The target is a putative adenylate kinase from Sulfolobaceae.

Target sequence: MIIVVSGTPGVGKTSVCSILSNMLKMEYVHVSKFVIERKLYKGYDQTRSSFEIDDQIVAKELNDYLREKSNVVIETVYPSLIDQADKVVVLRKNPKVLYEELSRRGWTDLKVIENVEAEILGYVAQEAHDWFKDVCEIDTTNLTPEQVVNKILNNSCDSTIDWLSYSEIQDLLLTLDKVIS

Starting minibinder: MNLTPDIRRLYKDITERVLSAIPKVPFTNEQLAFFADRQLRSFKVTGVTLDDLRKLVKEARDEYDAKNN

Structure prediction before any mutation:
Amino acid sequence: MIIVVSGTPGVGKTSVCSILSNMLKMEYVHVSKFVIERKLYKGYDQTRSSFEIDDQIVAKELNDYLREKSNVVIETVYPSLIDQADKVVVLRKNPKVLYEELSRRGWTDLKVIENVEAEILGYVAQEAHDWFKDVCEIDTTNLTPEQVVNKILNNSCDSTIDWLSYSEIQDLLLTLDKVIS
Amino acid sequence: MNLTPDIRRLYKDITERVLSAIPKVPFTNEQLAFFADRQLRSFKVTGVTLDDLRKLVKEARDEYDAKNN
């Protein structure tokens, strides 16, 4: 069984994957760590303090690794790296709450705003829906990690979330664009 | 996966959603292209240039304007 847990940074993937993998006795694969440990990066982005990857190389190595495994929980911001999964979950979070939480990480304004914008637009969710037939979205905003895990286990998915349809989020998007313009 | 056709479709759809959601303060094509470029840089997508994004945004806006004029 392969479970993919995806979403933008800050939506709670790590806490959810840690609990889920422990409860189900499944291997936990954190793709960012997998890339670093296997040196699958091709450079470093100083502006964003993050590694650059070749997604074709990473996808090949990751799917070769998974071919030999039977029970894995995978944490990734890139759901399209995974060829096949039995369950695909995309965690979502209210972009206003996400902005406040990411701002506390000591990231640059650019890095914070890029990730909040990605959540507003649903970039990760749309990539997941484009790549997989069935995607379970879960809004984590007012839930504990344990409550999110219970929703995953019970197949209790939210409707597809469109943050951009909310006027307060549209206002936030315009505000964020002015800050970094 | 950095699959160029999939990324082009994704950002075309995103551009159309932004245009329909914020009609009172419409982004210019250049602003939308830089917006998309920020997203691709944040997610470490390669193989899609800023000029590619300018073309995609123009295509999406032309289609949107034709449909909504």

Every structure and outcome here comes from computational prediction rather than measurement.

## Design 1

We begin with R17G/Q39E in the binder, and predicted binding is much weaker. Arg17 and Gln39 originally hydrogen-bond to the target's backbone; the variant cannot be placed reliably. Glycine has no side chain to offer, and glutamate may be repelled by target Glu114 and Glu117. The start remains our best so far, the incumbent.

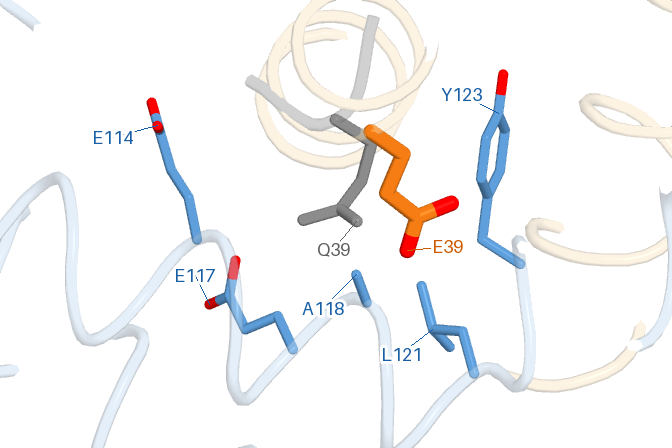
Q39E is overlaid on the earlier pose, old side chain gray and new orange, with target residues including Glu114 and Glu117 in blue. Only one of the repeated predictions is pictured each time, with dashes for its possible hydrogen bonds; some don't hold up in repeat predictions, and the text doesn't count them.

## Design 2

R9V/Q39H/T46R is predicted to diminish binding. Valine cannot keep Arg9's salt bridge to target Asp130, and histidine may fit poorly where Gln39 meets the target's backbone. With the new pose uncertain, both explanations are tentative.

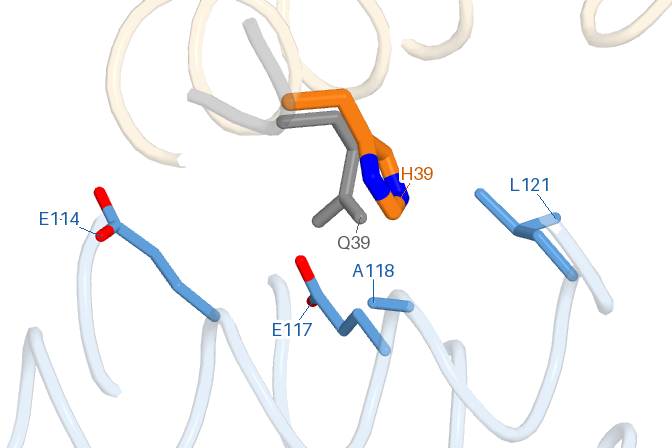
Q39H appears with target Glu114, Glu117, Ala118 and Leu121.

## Design 3

With R9K/R38L, predicted affinity decreases sharply. In the incumbent, Arg38 forms salt bridges with target Glu117 and Asp177. No dependable complex emerges, but since lysine preserves the charge at binder position 9, suspicion falls on putting leucine against that acidic patch.

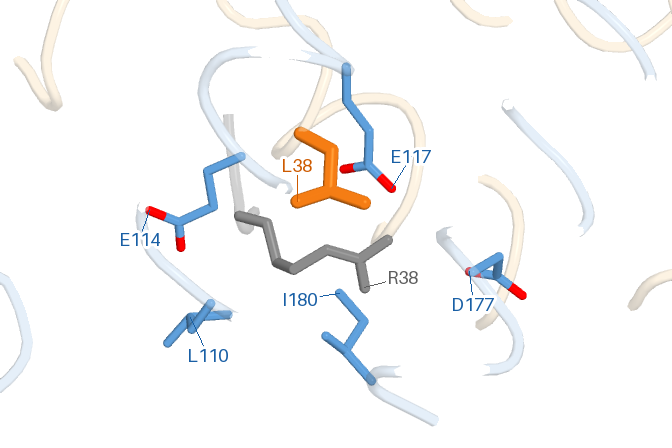
R38L is overlaid on the earlier pose near target Glu117, Asp177 and Ile180.

## Design 4

Next comes D6L/Q31Y, and the modelled interaction gets weaker. The binder's Asp6 and Gln31 only graze target Trp131 and Asp177, respectively. Such marginal contacts do not explain the loss, and the variant's placement is unresolved.

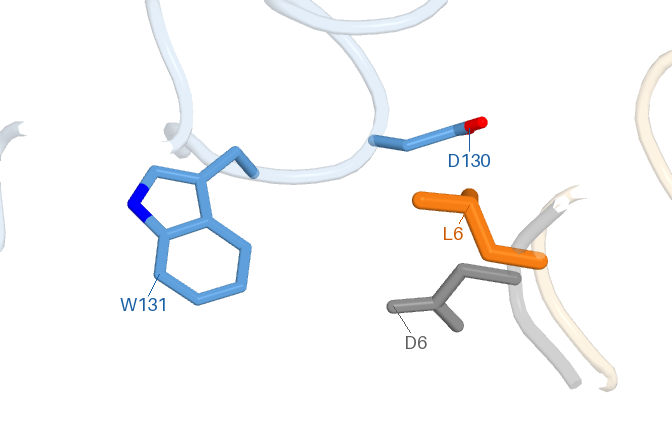
D6L is shown beside target Asp130 and Trp131.

## Design 5

Predicted binding is weaker for D6F/F43V. The incumbent's Phe43 nestles against target Tyr78, Ala118, Tyr123 and Val124. Valine may be too short to cover that surface, though we have no trustworthy pose to check.

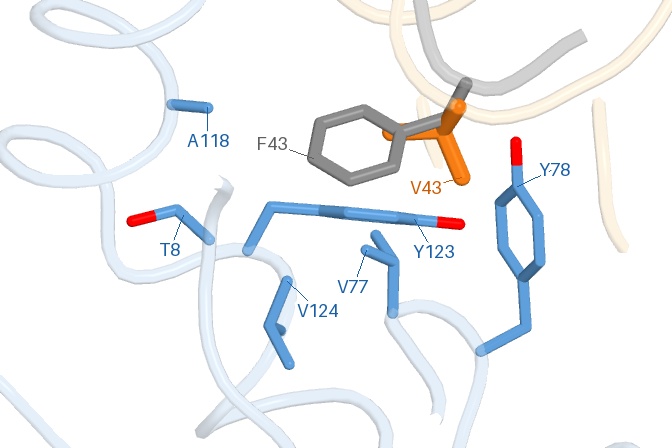
F43V is drawn with target Tyr78, Ala118, Tyr123 and Val124.

## Design 6

Y11M/A21L/F27N decreases predicted affinity. All the original residues rest against the target: Tyr11 on Tyr123, Ala21 on Leu164 and Gln170, and Phe27 on Leu174 and Asp177. Removing rings while enlarging the alanine could spoil the fit, but the new arrangement is unclear.

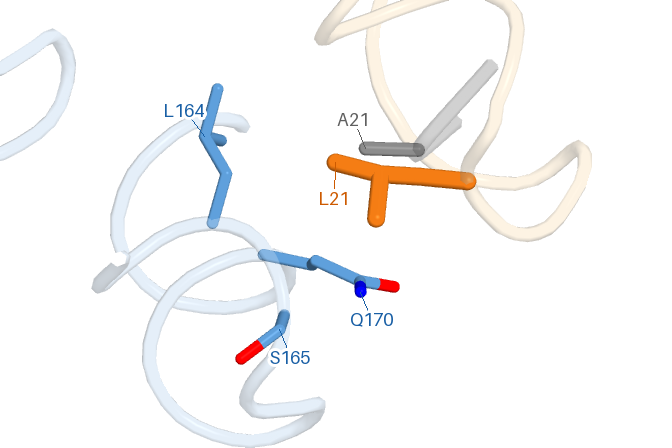
A21L appears beside target Leu164, Ser165 and Gln170.

## Design 7

For D6F/K44G/R61W, the modelled interaction gets weaker. Glycine strips the binder's loop of Lys44's salt bridge to target Asp45 and hydrogen bond to Ser50, and may loosen it. Binder Arg61, in helix 3, has no stable contact to lose. Lacking a reliable pose, we cannot apportion blame.

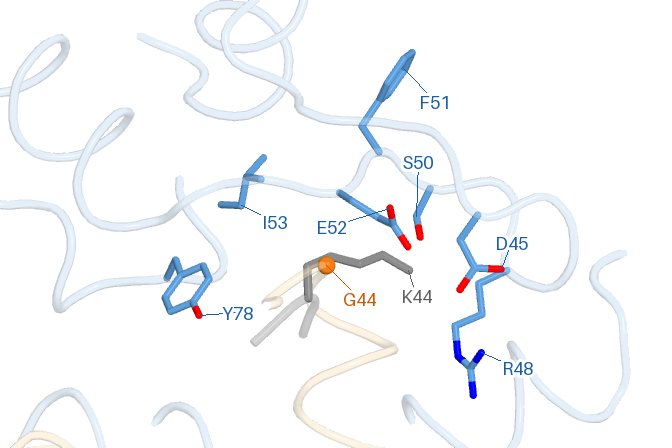
K44G is shown with target Asp45, Arg48, Ser50 and Glu52.

## Design 8

D6F/F35L is predicted to boost binding greatly. Where Asp6 only brushes target Trp131, Phe6 in helix 1 lies against target Gln126, Glu127 and Asp130. In helix 2, Leu35 keeps Phe35's contacts with target Glu117 and Leu121 but gives up Leu173. Binder Gln31 also gains a hydrogen bond to target Asp177.

Trading a negative charge for a broad ring plausibly suits this acidic surface. Yet D6F also appears in designs 5 and 7, so its partners matter. The pair carries forward as the new incumbent.

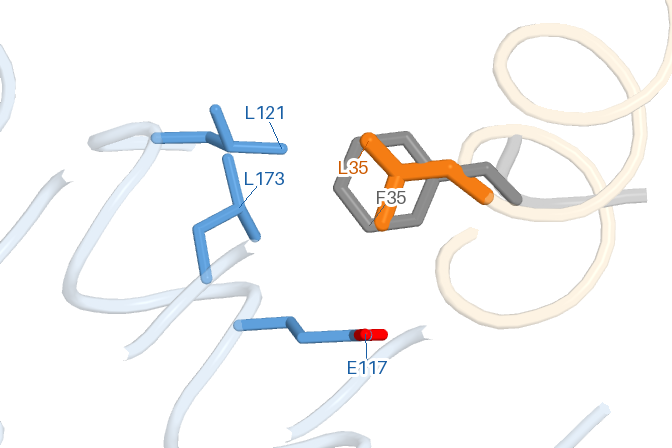
F35L is drawn with target Glu117, Leu121 and Leu173.

## Design 9

With F6V/Q31L, predicted binding is far weaker. Valine offers less surface than Phe6 to the target helix around Glu127, and leucine cannot make Gln31's hydrogen bond to target Asp177. Either loss could matter; the model settles on no clear pose.

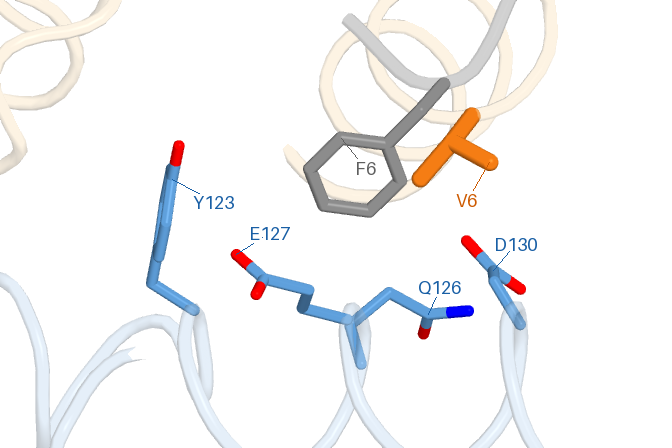
F6V appears with target Gln126, Glu127 and Asp130.

## Design 10

Now take F43N/K44L/T46D: predicted affinity increases substantially. Phe43's broad packing gives way to Asn43, which hydrogen-bonds to target Tyr78 and Tyr123, as suits an amide near tyrosines. Leu44 stays against target Glu52, surrendering the lysine's bonds to Asp45 and Ser50 but perhaps relieving repulsion from Arg48. Binder position 46 goes from marginal contact to nothing persistent.

The binder also shifts. Its Thr4 reaches target Asp55 and Gln56, its Phe6 moves onto Asp55, Tyr78 and Leu81, and its Arg9 loses the bridge to Asp130. We cannot credit one replacement alone, and all three join the incumbent.

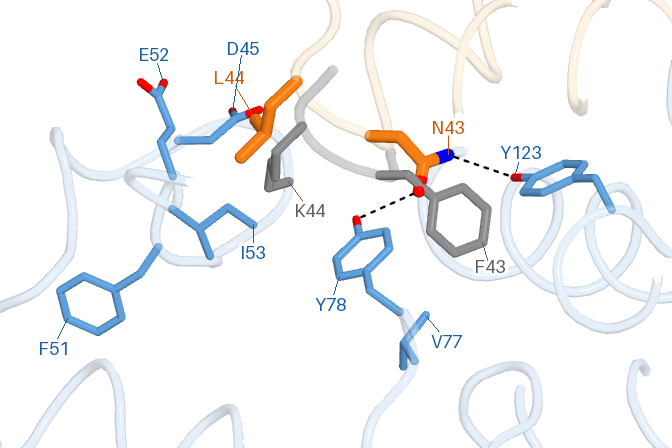
F43N/K44L is shown with target Asp45, Glu52, Tyr78 and Tyr123.

## Design 11

K24D/R38Y/L44F makes the modelled interaction much weaker. The incumbent's Lys24 pairs with target Asp162, and its Arg38 with Glu117 and Asp177. Reversing one charge and removing the other probably undermines these salt bridges, although the resulting geometry is uncertain.

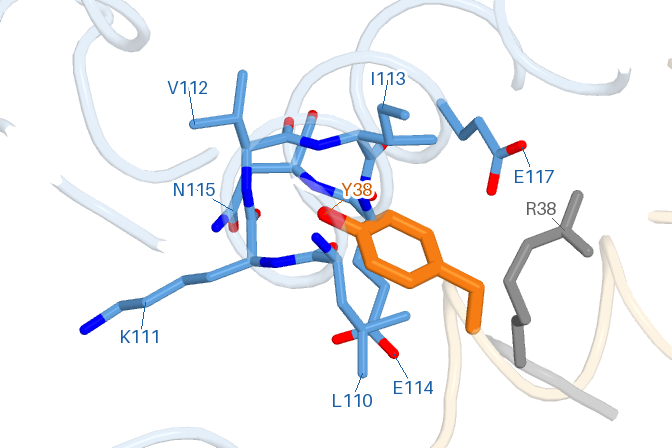
R38Y is overlaid on the earlier pose near target Leu110, Glu114 and Glu117.

## Design 12

S42N/L44Y leaves predicted binding about the same. Asn42 still touches target Glu114 but loses the serine's hydrogen bond, while Tyr44 keeps the contact with target Glu52 and adds a hydrogen bond to Asp45. The changes may cancel, and the incumbent stays.

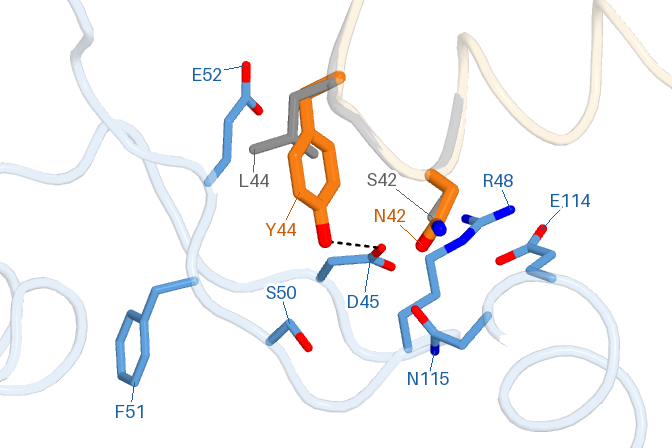
S42N/L44Y appears with target Asp45, Glu52 and Glu114.

## Design 13

D13H/E16H is predicted to diminish binding markedly. Both original helix 1 acids hydrogen-bond to target Gln126. His13 keeps that bond and adds one to target Asp130, but His16 has no lasting partner. The binder shifts, and its Thr4 leaves target Asp55 and Gln56, losses that may outweigh the new contacts.

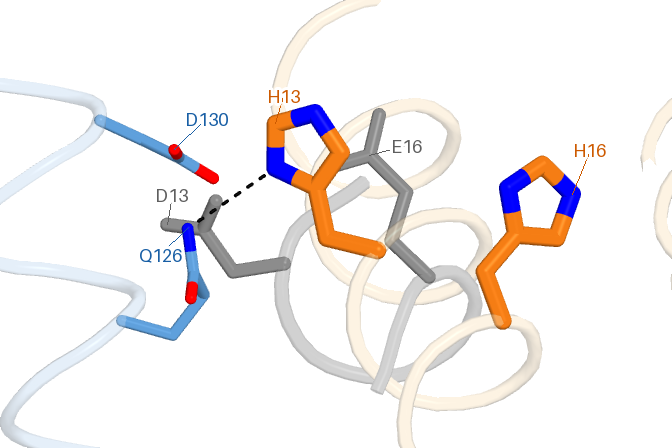
D13H/E16H is shown near target Gln126 and Asp130, with the old binder overlaid on the new pose.

## Design 14

Predicted affinity decreases steeply with T4S/R9M/V18K. In the incumbent, Thr4 meets target Asp55, Arg9 leans on Trp131, and Val18 on Leu121. Forcing a charged lysine against that leucine is a plausible culprit, though no credible pose confirms it.

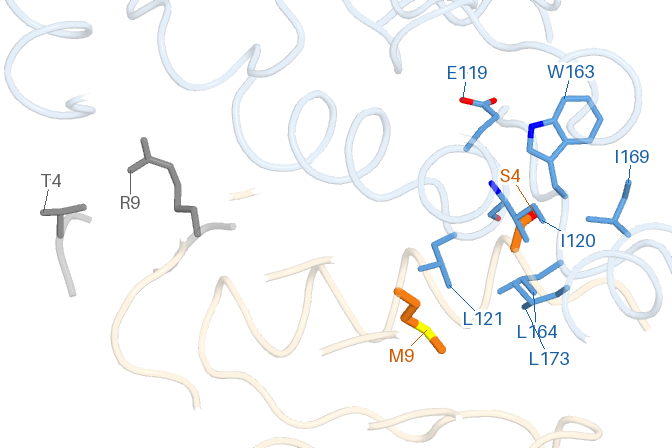
T4S/R9M is overlaid on the earlier pose, with target Leu121, Trp163 and Leu164 drawn.

## Design 15

For D13V/P26N/Q31R, predicted binding is much weaker. Valine forfeits Asp13's hydrogen bond to target Gln126, and asparagine replaces a rigid loop proline touching target Leu174. Arginine might in principle suit Gln31's partner, target Asp177, but the complex is too uncertain to tell.

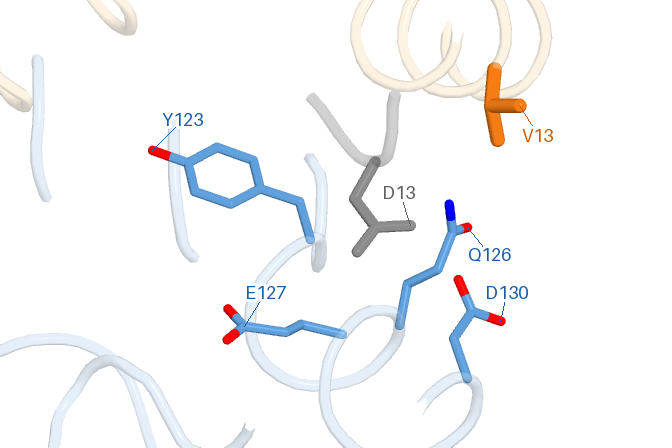
D13V is overlaid on the earlier pose beside target Gln126, Glu127 and Asp130.

## Design 16

The modelled interaction gets far weaker with F6I/K24S/R38A. The binder loses its ring against target Tyr78 and Leu81, along with the charges that pair with target Asp162, Glu117 and Asp177. Its placement is doubtful, but as in design 11, missing salt bridges are a likely contributor.

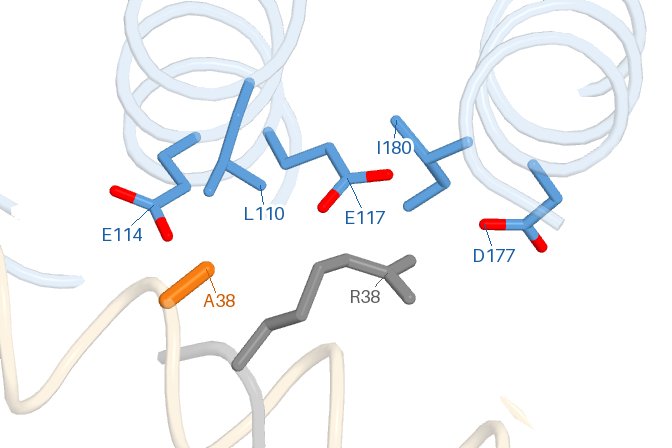
R38A is drawn with target Glu117, Asp177 and Ile180.

## Design 17

I7K/D13K/K24F greatly decreases predicted affinity. Lys7 turns the isoleucine's contact with target Asp55 into a salt bridge, and Lys13 pairs with target Asp130. However, Asp13's hydrogen bond to target Gln126 is gone, Phe24 abandons target Asp162 and Leu164, and the binder sits differently. New charge pairs apparently cannot compensate.

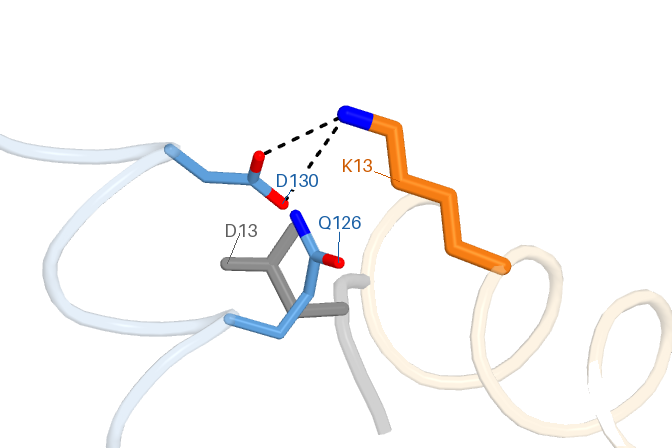
D13K appears near target Gln126 and Asp130, with the old binder overlaid on the new pose.

## Design 18

I14V/K24L is predicted to diminish binding severely. Valine shortens the side chain resting on target Tyr123, and leucine cannot keep Lys24's salt bridge to target Asp162. Both may contribute, but the new contacts cannot be read with confidence.

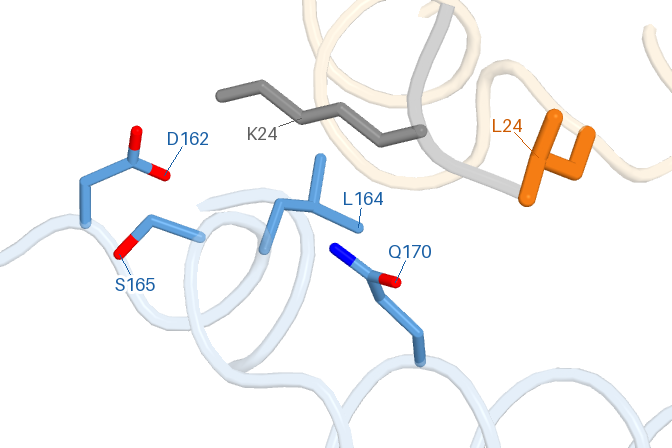
K24L is overlaid on the earlier pose beside target Asp162 and Leu164.

## What the target wants

The best overall is design 10, which carries D6F/F35L/F43N/K44L/T46D and has far stronger predicted binding than the start.

Its sequence: MNLTPFIRRLYKDITERVLSAIPKVPFTNEQLAFLADRQLRSNLVDGVTLDDLRKLVKEARDEYDAKNN

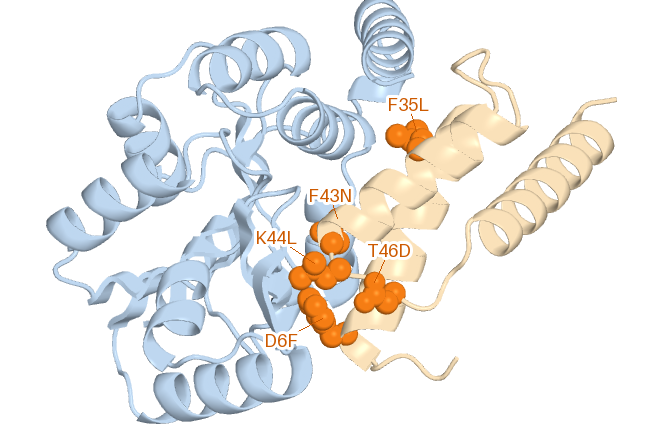
The whole complex shows the target in pale blue and the binder in pale orange, with side chains changed from the start as orange spheres.

The predictions favor positive charges in specific places: binder Arg17 and Lys24 against target Asp162, and binder Arg38 against Glu117 and Asp177. Every design replacing one of these fares much worse, though always alongside other replacements.

They also favor hydrophobic packing, with binder Phe6 and Leu10 at target Tyr78, Ile14 at Tyr123, Val18 and Leu35 at Leu121, and the loop from Val25 to Phe27 at Leu174.

Around these belong hydrogen-bonding side chains: binder Thr4 for target Asp55, Asp13 and Glu16 for Gln126, Gln31 for Asp177, Gln39 for Glu117, and Asn43 for Tyr78 and Tyr123. Binder positions 42 and 44 appear to allow some variation.

The predictions argue against removing the anchoring charges, placing a charge at binder position 18 or an acid at 39, and adding salt bridges at the expense of the overall fit.